# Reading a nanobody interface on the regulator PadR

The surface this nanobody covers is built from neighbouring strands of the target, the loop that joins them and the edges of nearby helices. It offers a tryptophan to pack against, a few small hydrophobic side chains and several arginines. The target is regulatory protein PadR, a PadR family transcriptional regulator from Actinomycetes.

Target sequence: MQGIVQHMADGSVATQLRKGVLGPAVLALLEQRERYGLEIVRELSDAGLVASEGTVYPLLTRLQDAGRVASDWVIADGARPRRFYRLTPAGRAELAAFRAEWPVFARAVHGILDPERH

Starting nanobody: EVQLLESGGGEVQPGGSLRLSCAASGFTISSYPMSWYRQAPGKQREWVSHIDEKGTTLYAESVKGRFTISRDNAKNTLYLQMSSLRAEDTAVYYCARMSYDDTEDDDVWGQGTLVTVKP

Structure prediction before any mutation:
Amino acid sequence: MQGIVQHMADGSVATQLRKGVLGPAVLALLEQRERYGLEIVRELSDAGLVASEGTVYPLLTRLQDAGRVASDWVIADGARPRRFYRLTPAGRAELAAFRAEWPVFARAVHGILDPERH
Amino acid sequence: EVQLLESGGGEVQPGGSLRLSCAASGFTISSYPMSWYRQAPGKQREWVSHIDEKGTTLYAESVKGRFTISRDNAKNTLYLQMSSLRAEDTAVYYCARMSYDDTEDDDVWGQGTLVTVKP
Repeated sequence: MQGIVQHMADGSVATQLRKGVLGPAVLALLEQRERYGLEIVRELSDAGLVASEGTVYPLLTRLQDAGRVASDWVIADGARPRRFYRLTPAGRAELAAFRAEWPVFARAVHGILDPERH
Repeated sequence: EVQLLESGGGEVQPGGSLRLSCAASGFTISSYPMSWYRQAPGKQREWVSHIDEKGTTLYAESVKGRFTISRDNAKNTLYLQMSSLRAEDTAVYYCARMSYDDTEDDDVWGQGTLVTVKP
């Protein structure tokens, strides 16, 4: 990462912050267990990390294209196939890397934003 | 405008074959999961077959081994090859573009094509 270059548009601050964490949050949910897409949306929404379902499904597609999650269509109730997601070994490795980096990153940013803690 | 148009239905003898087509417009069929459904008179619509974006297919147990779902991305068309047809296969067959969000309200449906298997 070439430093902490971010977009400074005032109307999108929360959106920009979420962009960096939503992927790892999805991976962490799938580490717990396999889930349907709607379950992932509900968990992230309950945590205040997404404002709409329209954010999560494109993210799931990108994570799948990148090999971090996999999905299968299953017939859970016999009426309509549903897409069921699971974590891949590559996704697990990505999540582990994020867990190692996040506290260091957060401390560095906080130290700059609130320097009286130095 | 997103539209699905089924064709290829008709009357057939038991044991016969038909190929249904579903011409898609307004979107690229290879970008969405696609399904066939059917509805017999007086019954609920039931799922028949599914093909996802990667070409992975699923079949209802009642049609497995007799029906084959496929698509031609160059023609933007979904197909259902039906063989060994039986009287219980008589229904209106619908093509559907399945939504990613697991809600049926966002699915897109065609008008249907009638298949009649004479007893």

All structures and outcomes here are computed predictions, not measurements. Numbering runs sequentially along each chain and follows no antibody scheme.

At the start, the binder's P33 in CDR1 and H50, D52 and L58 in CDR2 gather around target W73, while CDR3 reaches target R80 and Y57. Each step makes one mutation in the baseline, meaning the best design so far, and is compared with it.

1. What would you expect if Y100D were applied to the binder? Expect much stronger binding, according to the model. In CDR3, Y100 rests against target Y57, whereas the aspartate lies against target R83 and forms a salt bridge with it. Elsewhere, binder K54 gains a salt bridge to target D72 and a hydrogen bond to the backbone of target S71, and binder L58 reaches target V74. The new charge pair plausibly helps settle CDR2 along that strand. Y100D joins the baseline.

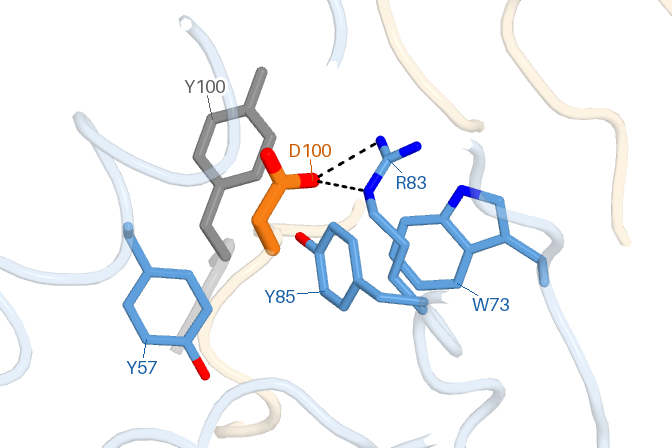
Y100D with target Y57, W73, R83 and Y85, showing the old side chain in gray, the new one in orange and target residues in blue. Here and below, any dashes link polar atoms that lie close in one sampled model; the text counts only contacts that most of the models share.

2. Does L58F disrupt the binder's association with the target? Yes, predicted association is weaker. The CDR2 leucine touches target W73 and V74; phenylalanine keeps W73 but trades V74 for I75. Binder K54 also loses its salt bridge, and binder M98 its contact with target W73. The ring may be too bulky to leave its neighbours in place, so leucine stays.

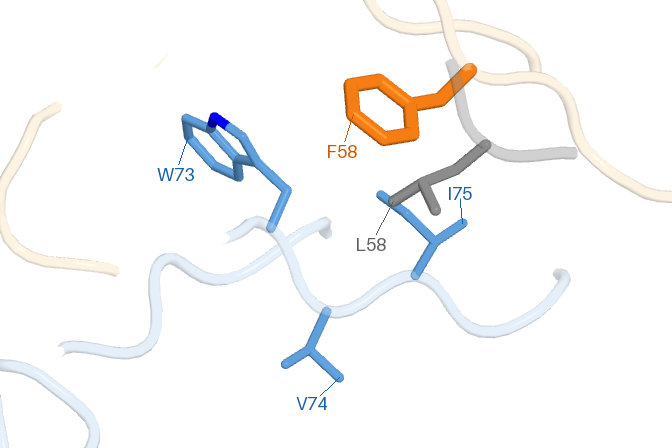
L58F beside target W73, V74 and I75.

3. How would P33M change the binder's engagement with the target? It greatly weakens predicted engagement. The CDR1 proline sits against target W73, but with methionine the model cannot place the binder reliably, so there are no new contacts to read. A compact, rigid ring may shape the loop and meet the tryptophan in a way a flexible chain cannot.

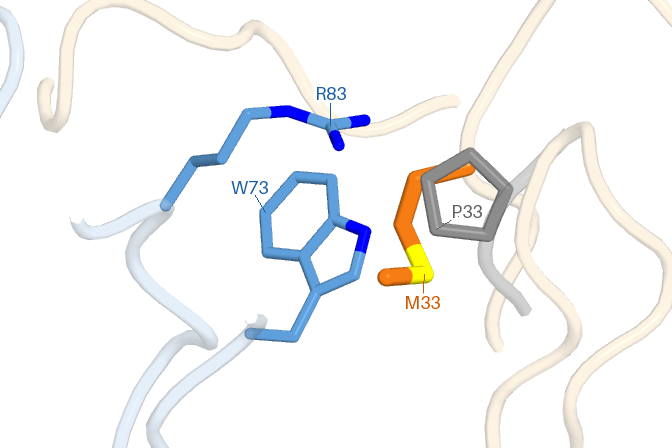
P33M with target W73 and R83.

4. Does D52L reduce how well the binder holds onto the target? Yes, the modelled hold is sharply reduced. D52 in CDR2 lies against target W73, which might seem a natural partner for leucine, yet the variant yields no trustworthy arrangement of the complex. Aspartate's small size or its polarity may be needed here.

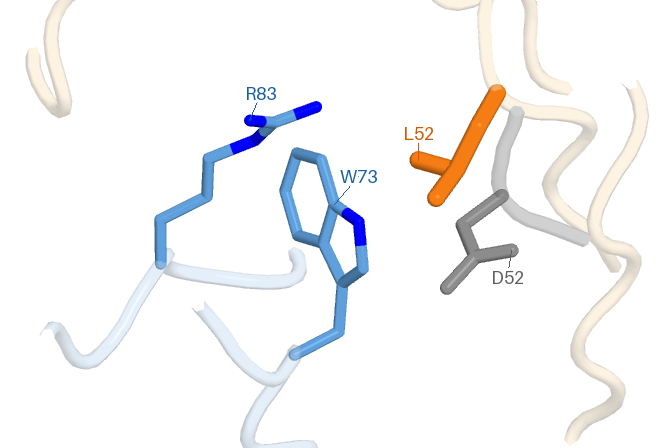
D52L near target W73 and R83.

5. Suppose L58A were present. Would the nanobody become a poorer binder? Yes, it is predicted to be a far poorer one. Alanine gives up leucine's contacts with target W73 and V74 and touches I75 instead. A new hydrogen bond from the backbone of binder D101 to target Y57 does not compensate. A methyl group probably leaves too much of this hydrophobic patch uncovered.

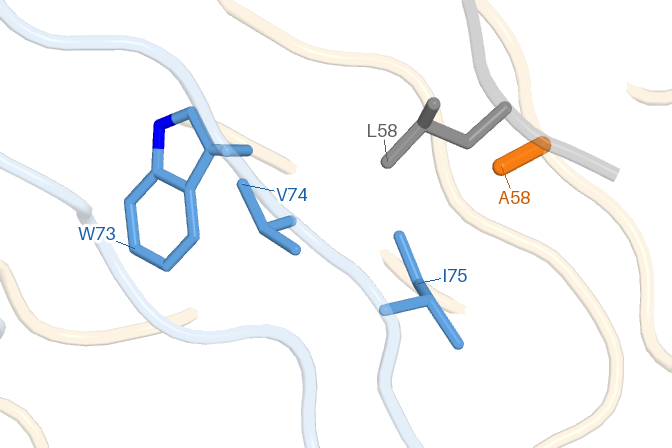
L58A alongside target W73, V74 and I75.

6. How does E53D alter the way the binder recognises the target? Predicted recognition worsens greatly. The binder's E53, in CDR2, forms a salt bridge with target R83. Aspartate carries the same charge but is one methylene shorter, and it only grazes target R83 and W73. The charge apparently needs glutamate's reach to be useful.

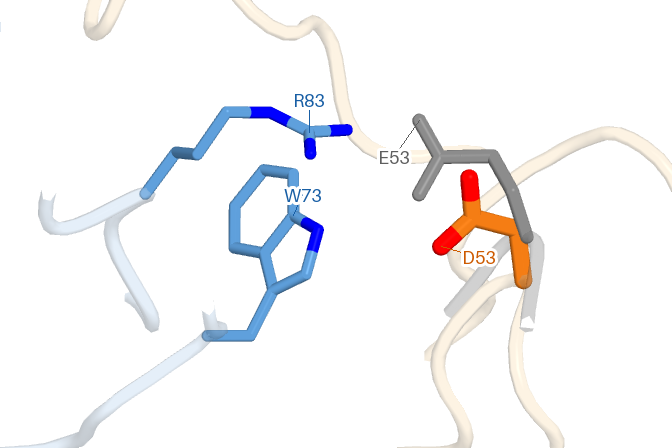
Binder mutation E53D with target W73 and R83.

7. What should we expect from S99T? Expect weaker binding in the model. Serine and threonine at this CDR3 position both hydrogen bond to target R80 through backbone and side chain. The losses lie elsewhere: binder L58 leaves target V74, and binder M98 leaves target W73. The extra methyl group may nudge the binder enough to loosen that packing.

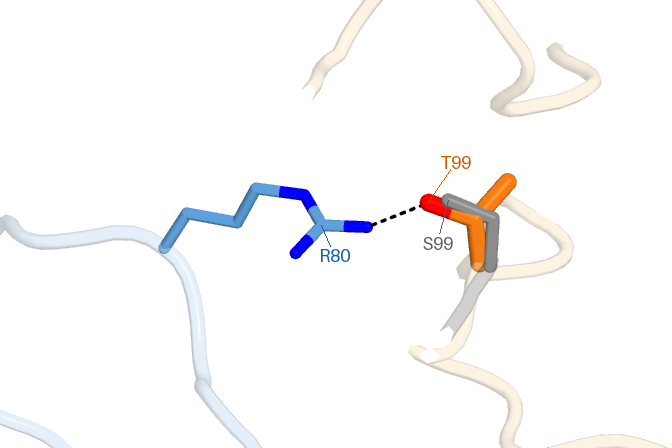
S99T next to target R80.

8. Does P33Y disrupt association with the target? Yes, computed association suffers. Like proline, tyrosine contacts target W73, and it adds a hydrogen bond to target R80. Binder D52 also gains a hydrogen bond to the tryptophan, but CDR2 loses its links to target S71, D72 and V74. Making room for the larger ring seems to cost more than the new bonds return. Size cannot be the whole story, since methionine fares worse still.

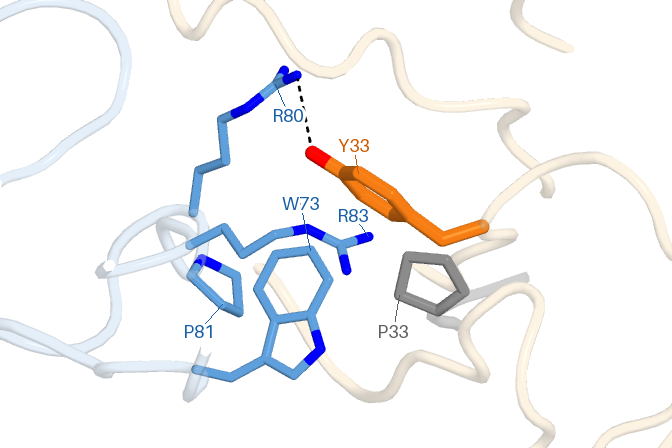
P33Y among target W73, R80, P81 and R83.

9. How would D52I change engagement? It is predicted to weaken it severely. Where aspartate rests on target W73, isoleucine leaves the binder without a dependable placement, just as leucine does. The two results suggest that this CDR2 position needs more than a hydrophobic surface, perhaps a short polar group that supports the loop's shape.

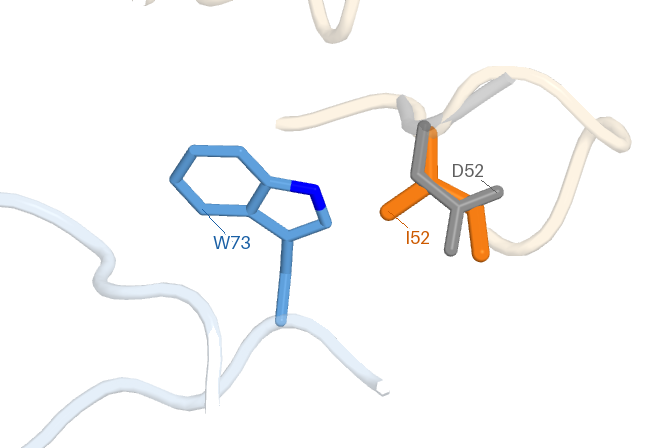
D52I laid onto the baseline's pose, with target W73.

10. Does H50Y loosen the binder's hold? Yes, the predicted hold is far weaker. H50 in CDR2 fits against both target W73 and P81, and the model finds no convincing complex for the tyrosine variant. Tyrosine is aromatic too, so one possible explanation is that its longer side chain overfills the space.

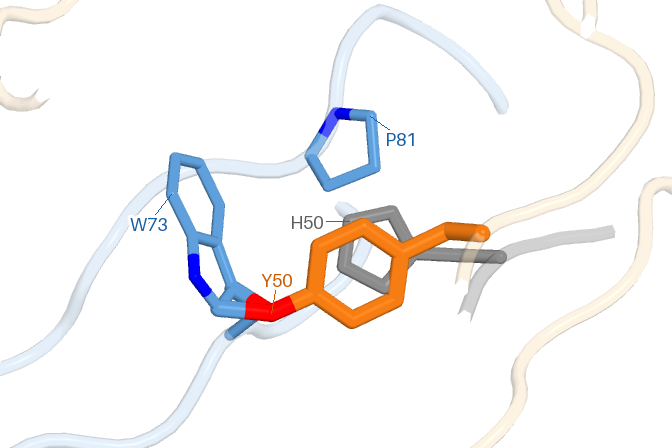
H50Y with target W73 and P81.

11. Suppose the binder carried M98W. Would it bind more poorly? No, it is predicted to bind about as well as before. Tryptophan keeps this CDR3 methionine's contacts with target W73 and R80, adds R83 and hydrogen bonds to the backbone of target P81. Further hydrogen bonds appear elsewhere, but CDR2 lets go of target S71, D72 and V74. Gains and losses seem to cancel, and the baseline keeps methionine.

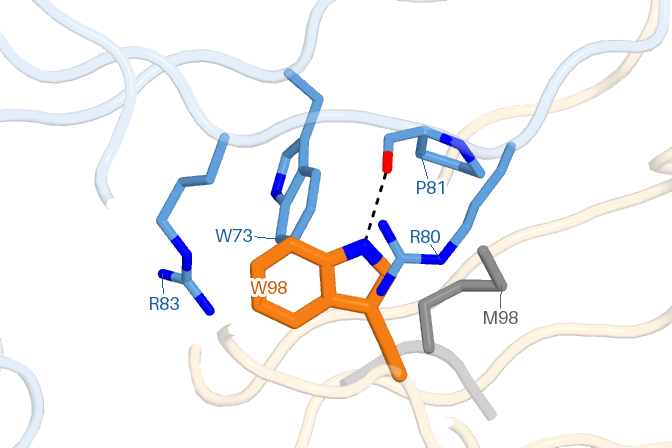
M98W among target W73, R80, P81 and R83.

12. How does L58K alter recognition? Modelled recognition worsens. Lysine touches target I75 in place of leucine's partners, W73 and V74. A flexible chain with a charged tip is probably a poorer cover for that patch. Phenylalanine, alanine and lysine all lose target V74, which suggests that leucine's particular shape matters.

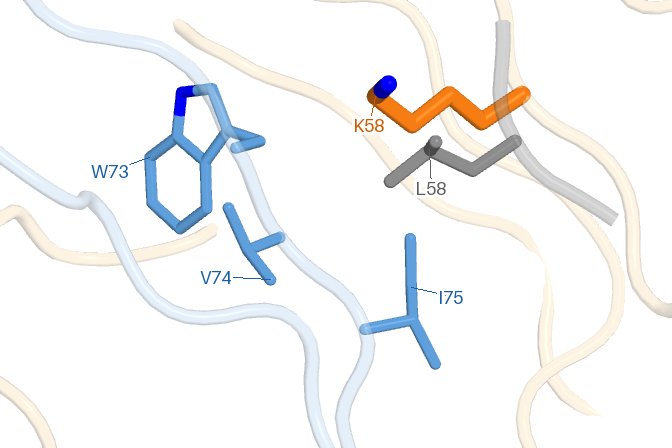
L58K beside target W73, V74 and I75.

13. What would you expect of T103D? Expect roughly unchanged binding. Threonine and aspartate alike only brush target R80 from this CDR3 position, although binder D100 loses its packing against target R83. An extra negative charge seems to offer little without a well-placed partner, and the mutation is not carried forward.

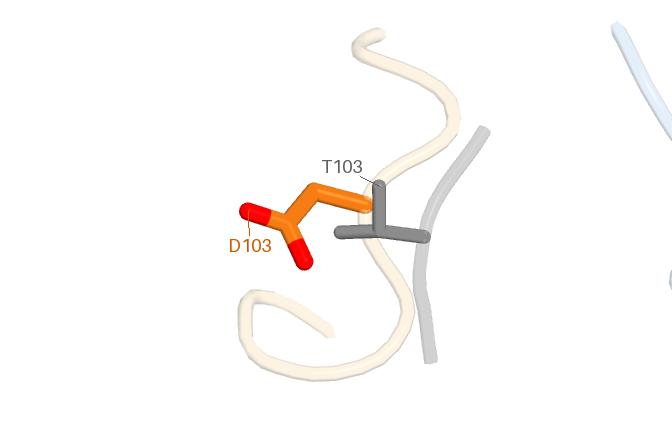
T103D, with no target residue close enough to draw.

14. Does E53I disrupt the binder's association with the target? Yes, and severely, in the prediction. Isoleucine cannot replace the salt bridge from binder E53 to target R83, and the model settles on no reliable docking. Together with the aspartate result, this points to a need for both negative charge and length.

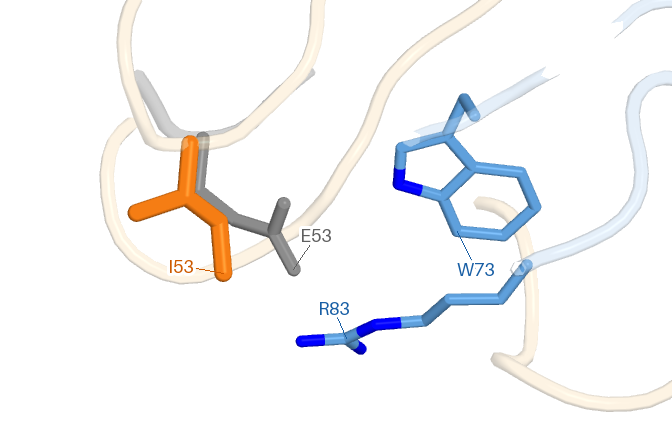
Binder mutation E53I near target W73 and R83.

15. How would D101R change the binder's engagement? It strengthens predicted engagement. In CDR3, D101 touches target Y57 but sits close to another negative charge, the target's own E53. Arginine keeps the tyrosine contact and gains a hydrogen bond from its backbone to target R80. No salt bridge to target E53 appears, so relief of repulsion is a likely part of the benefit. D101R joins Y100D in the baseline.

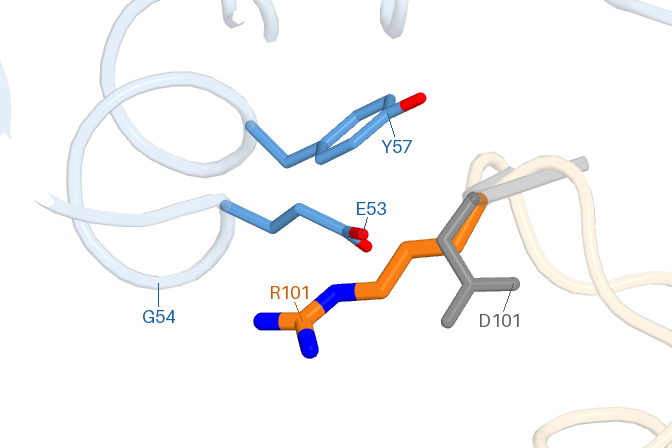
D101R with target E53, G54 and Y57.

16. Does I29F reduce how well the binder holds on? No, the predicted hold is essentially unaffected. Neither isoleucine nor phenylalanine makes a lasting contact with the target from this CDR1 position, which probably explains why the larger side chain is tolerated. The baseline retains isoleucine.

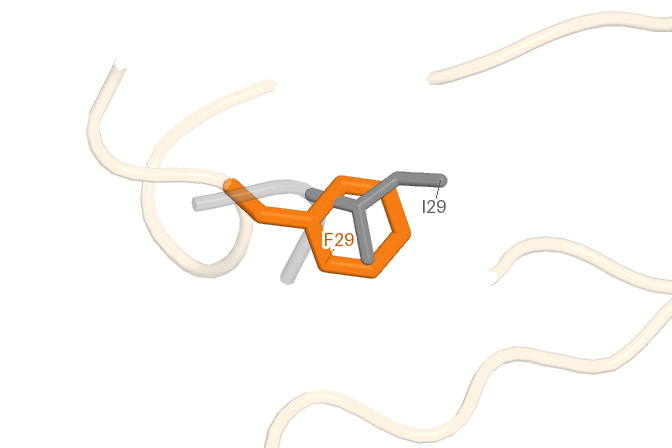
I29F, with no target residue near enough to show.

17. Suppose H50K were present. Would this be a poorer binder? Yes, a much poorer one by prediction. Lysine still touches target W73 but misses histidine's other partner, P81. The binder's framework gains contacts with target G78, while binder D52 leaves the tryptophan and binder K54 loses target S71 and D72. As with tyrosine, the result suggests that histidine's compact ring is hard to replace.

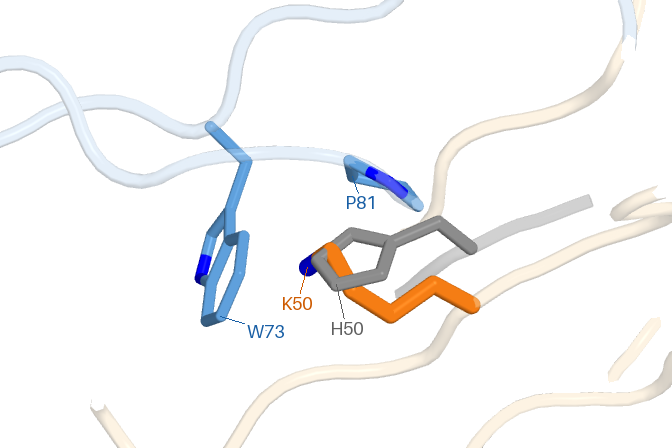
H50K beside target W73 and P81.

18. How does D102K alter the way the binder recognises the target? Recognition is predicted to worsen. D102 in CDR3 nestles against target L38 and R82 and forms a salt bridge with that arginine. Lysine loses these contacts and merely skims target E53, and new hydrogen bonds from binder D100 to target Y57 and Y85 do not make up the difference. Reversing the charge beside an arginine is the likely cause, and aspartate stays.

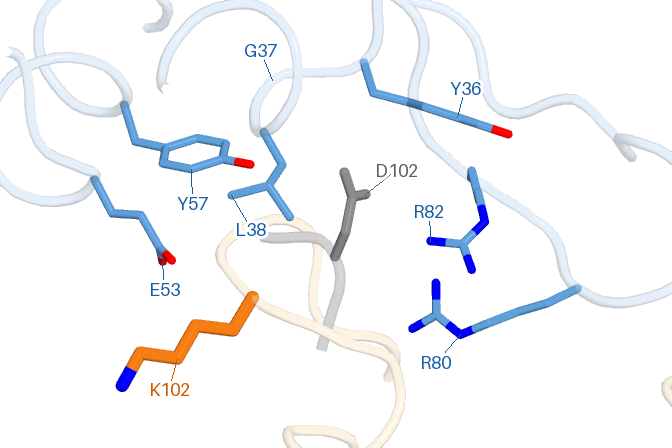
D102K with target Y36, G37, L38, E53, Y57, R80 and R82.

The best design overall is Y100D+D101R. Its predicted binding is far better than that of the starting nanobody, though the modelled interface carries only moderate confidence.

Final nanobody: EVQLLESGGGEVQPGGSLRLSCAASGFTISSYPMSWYRQAPGKQREWVSHIDEKGTTLYAESVKGRFTISRDNAKNTLYLQMSSLRAEDTAVYYCARMSDRDTEDDDVWGQGTLVTVKP

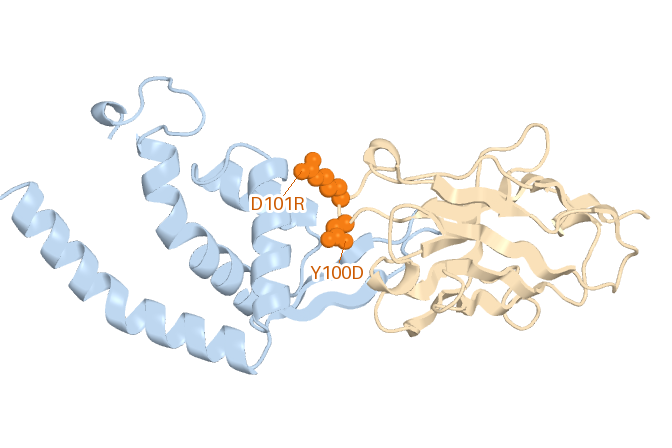
The whole final complex, with the target in pale blue, the binder in pale orange and the side chains of Y100D+D101R as orange spheres.

So what does this target want from a binder? The predictions favor a closely fitted rim around target W73: proline at binder position 33, histidine at 50, aspartate at 52 and leucine at 58. Every replacement tried there does worse, including those that add hydrophobic bulk. Binder position 98 accepts methionine or tryptophan, while 29 and 103 tolerate the mutations tried.

They also favor charges matched to their immediate neighbours. Binder E53 and D100 pair with target R83, and binder D102 with target R82. At binder position 101, near target E53, arginine is preferred to aspartate, and at 99 serine is preferred to threonine. Binder W47, K54 and D107 contribute contacts too, although no step mutates them.

The changes to avoid are shortening, removing or reversing an acid that reaches a target arginine, placing an acid beside target E53, and reshaping the rim around the tryptophan. New contacts deserve caution when they come at the expense of CDR2's contacts with target S71, D72 and V74, because no variant making that trade improves predicted binding.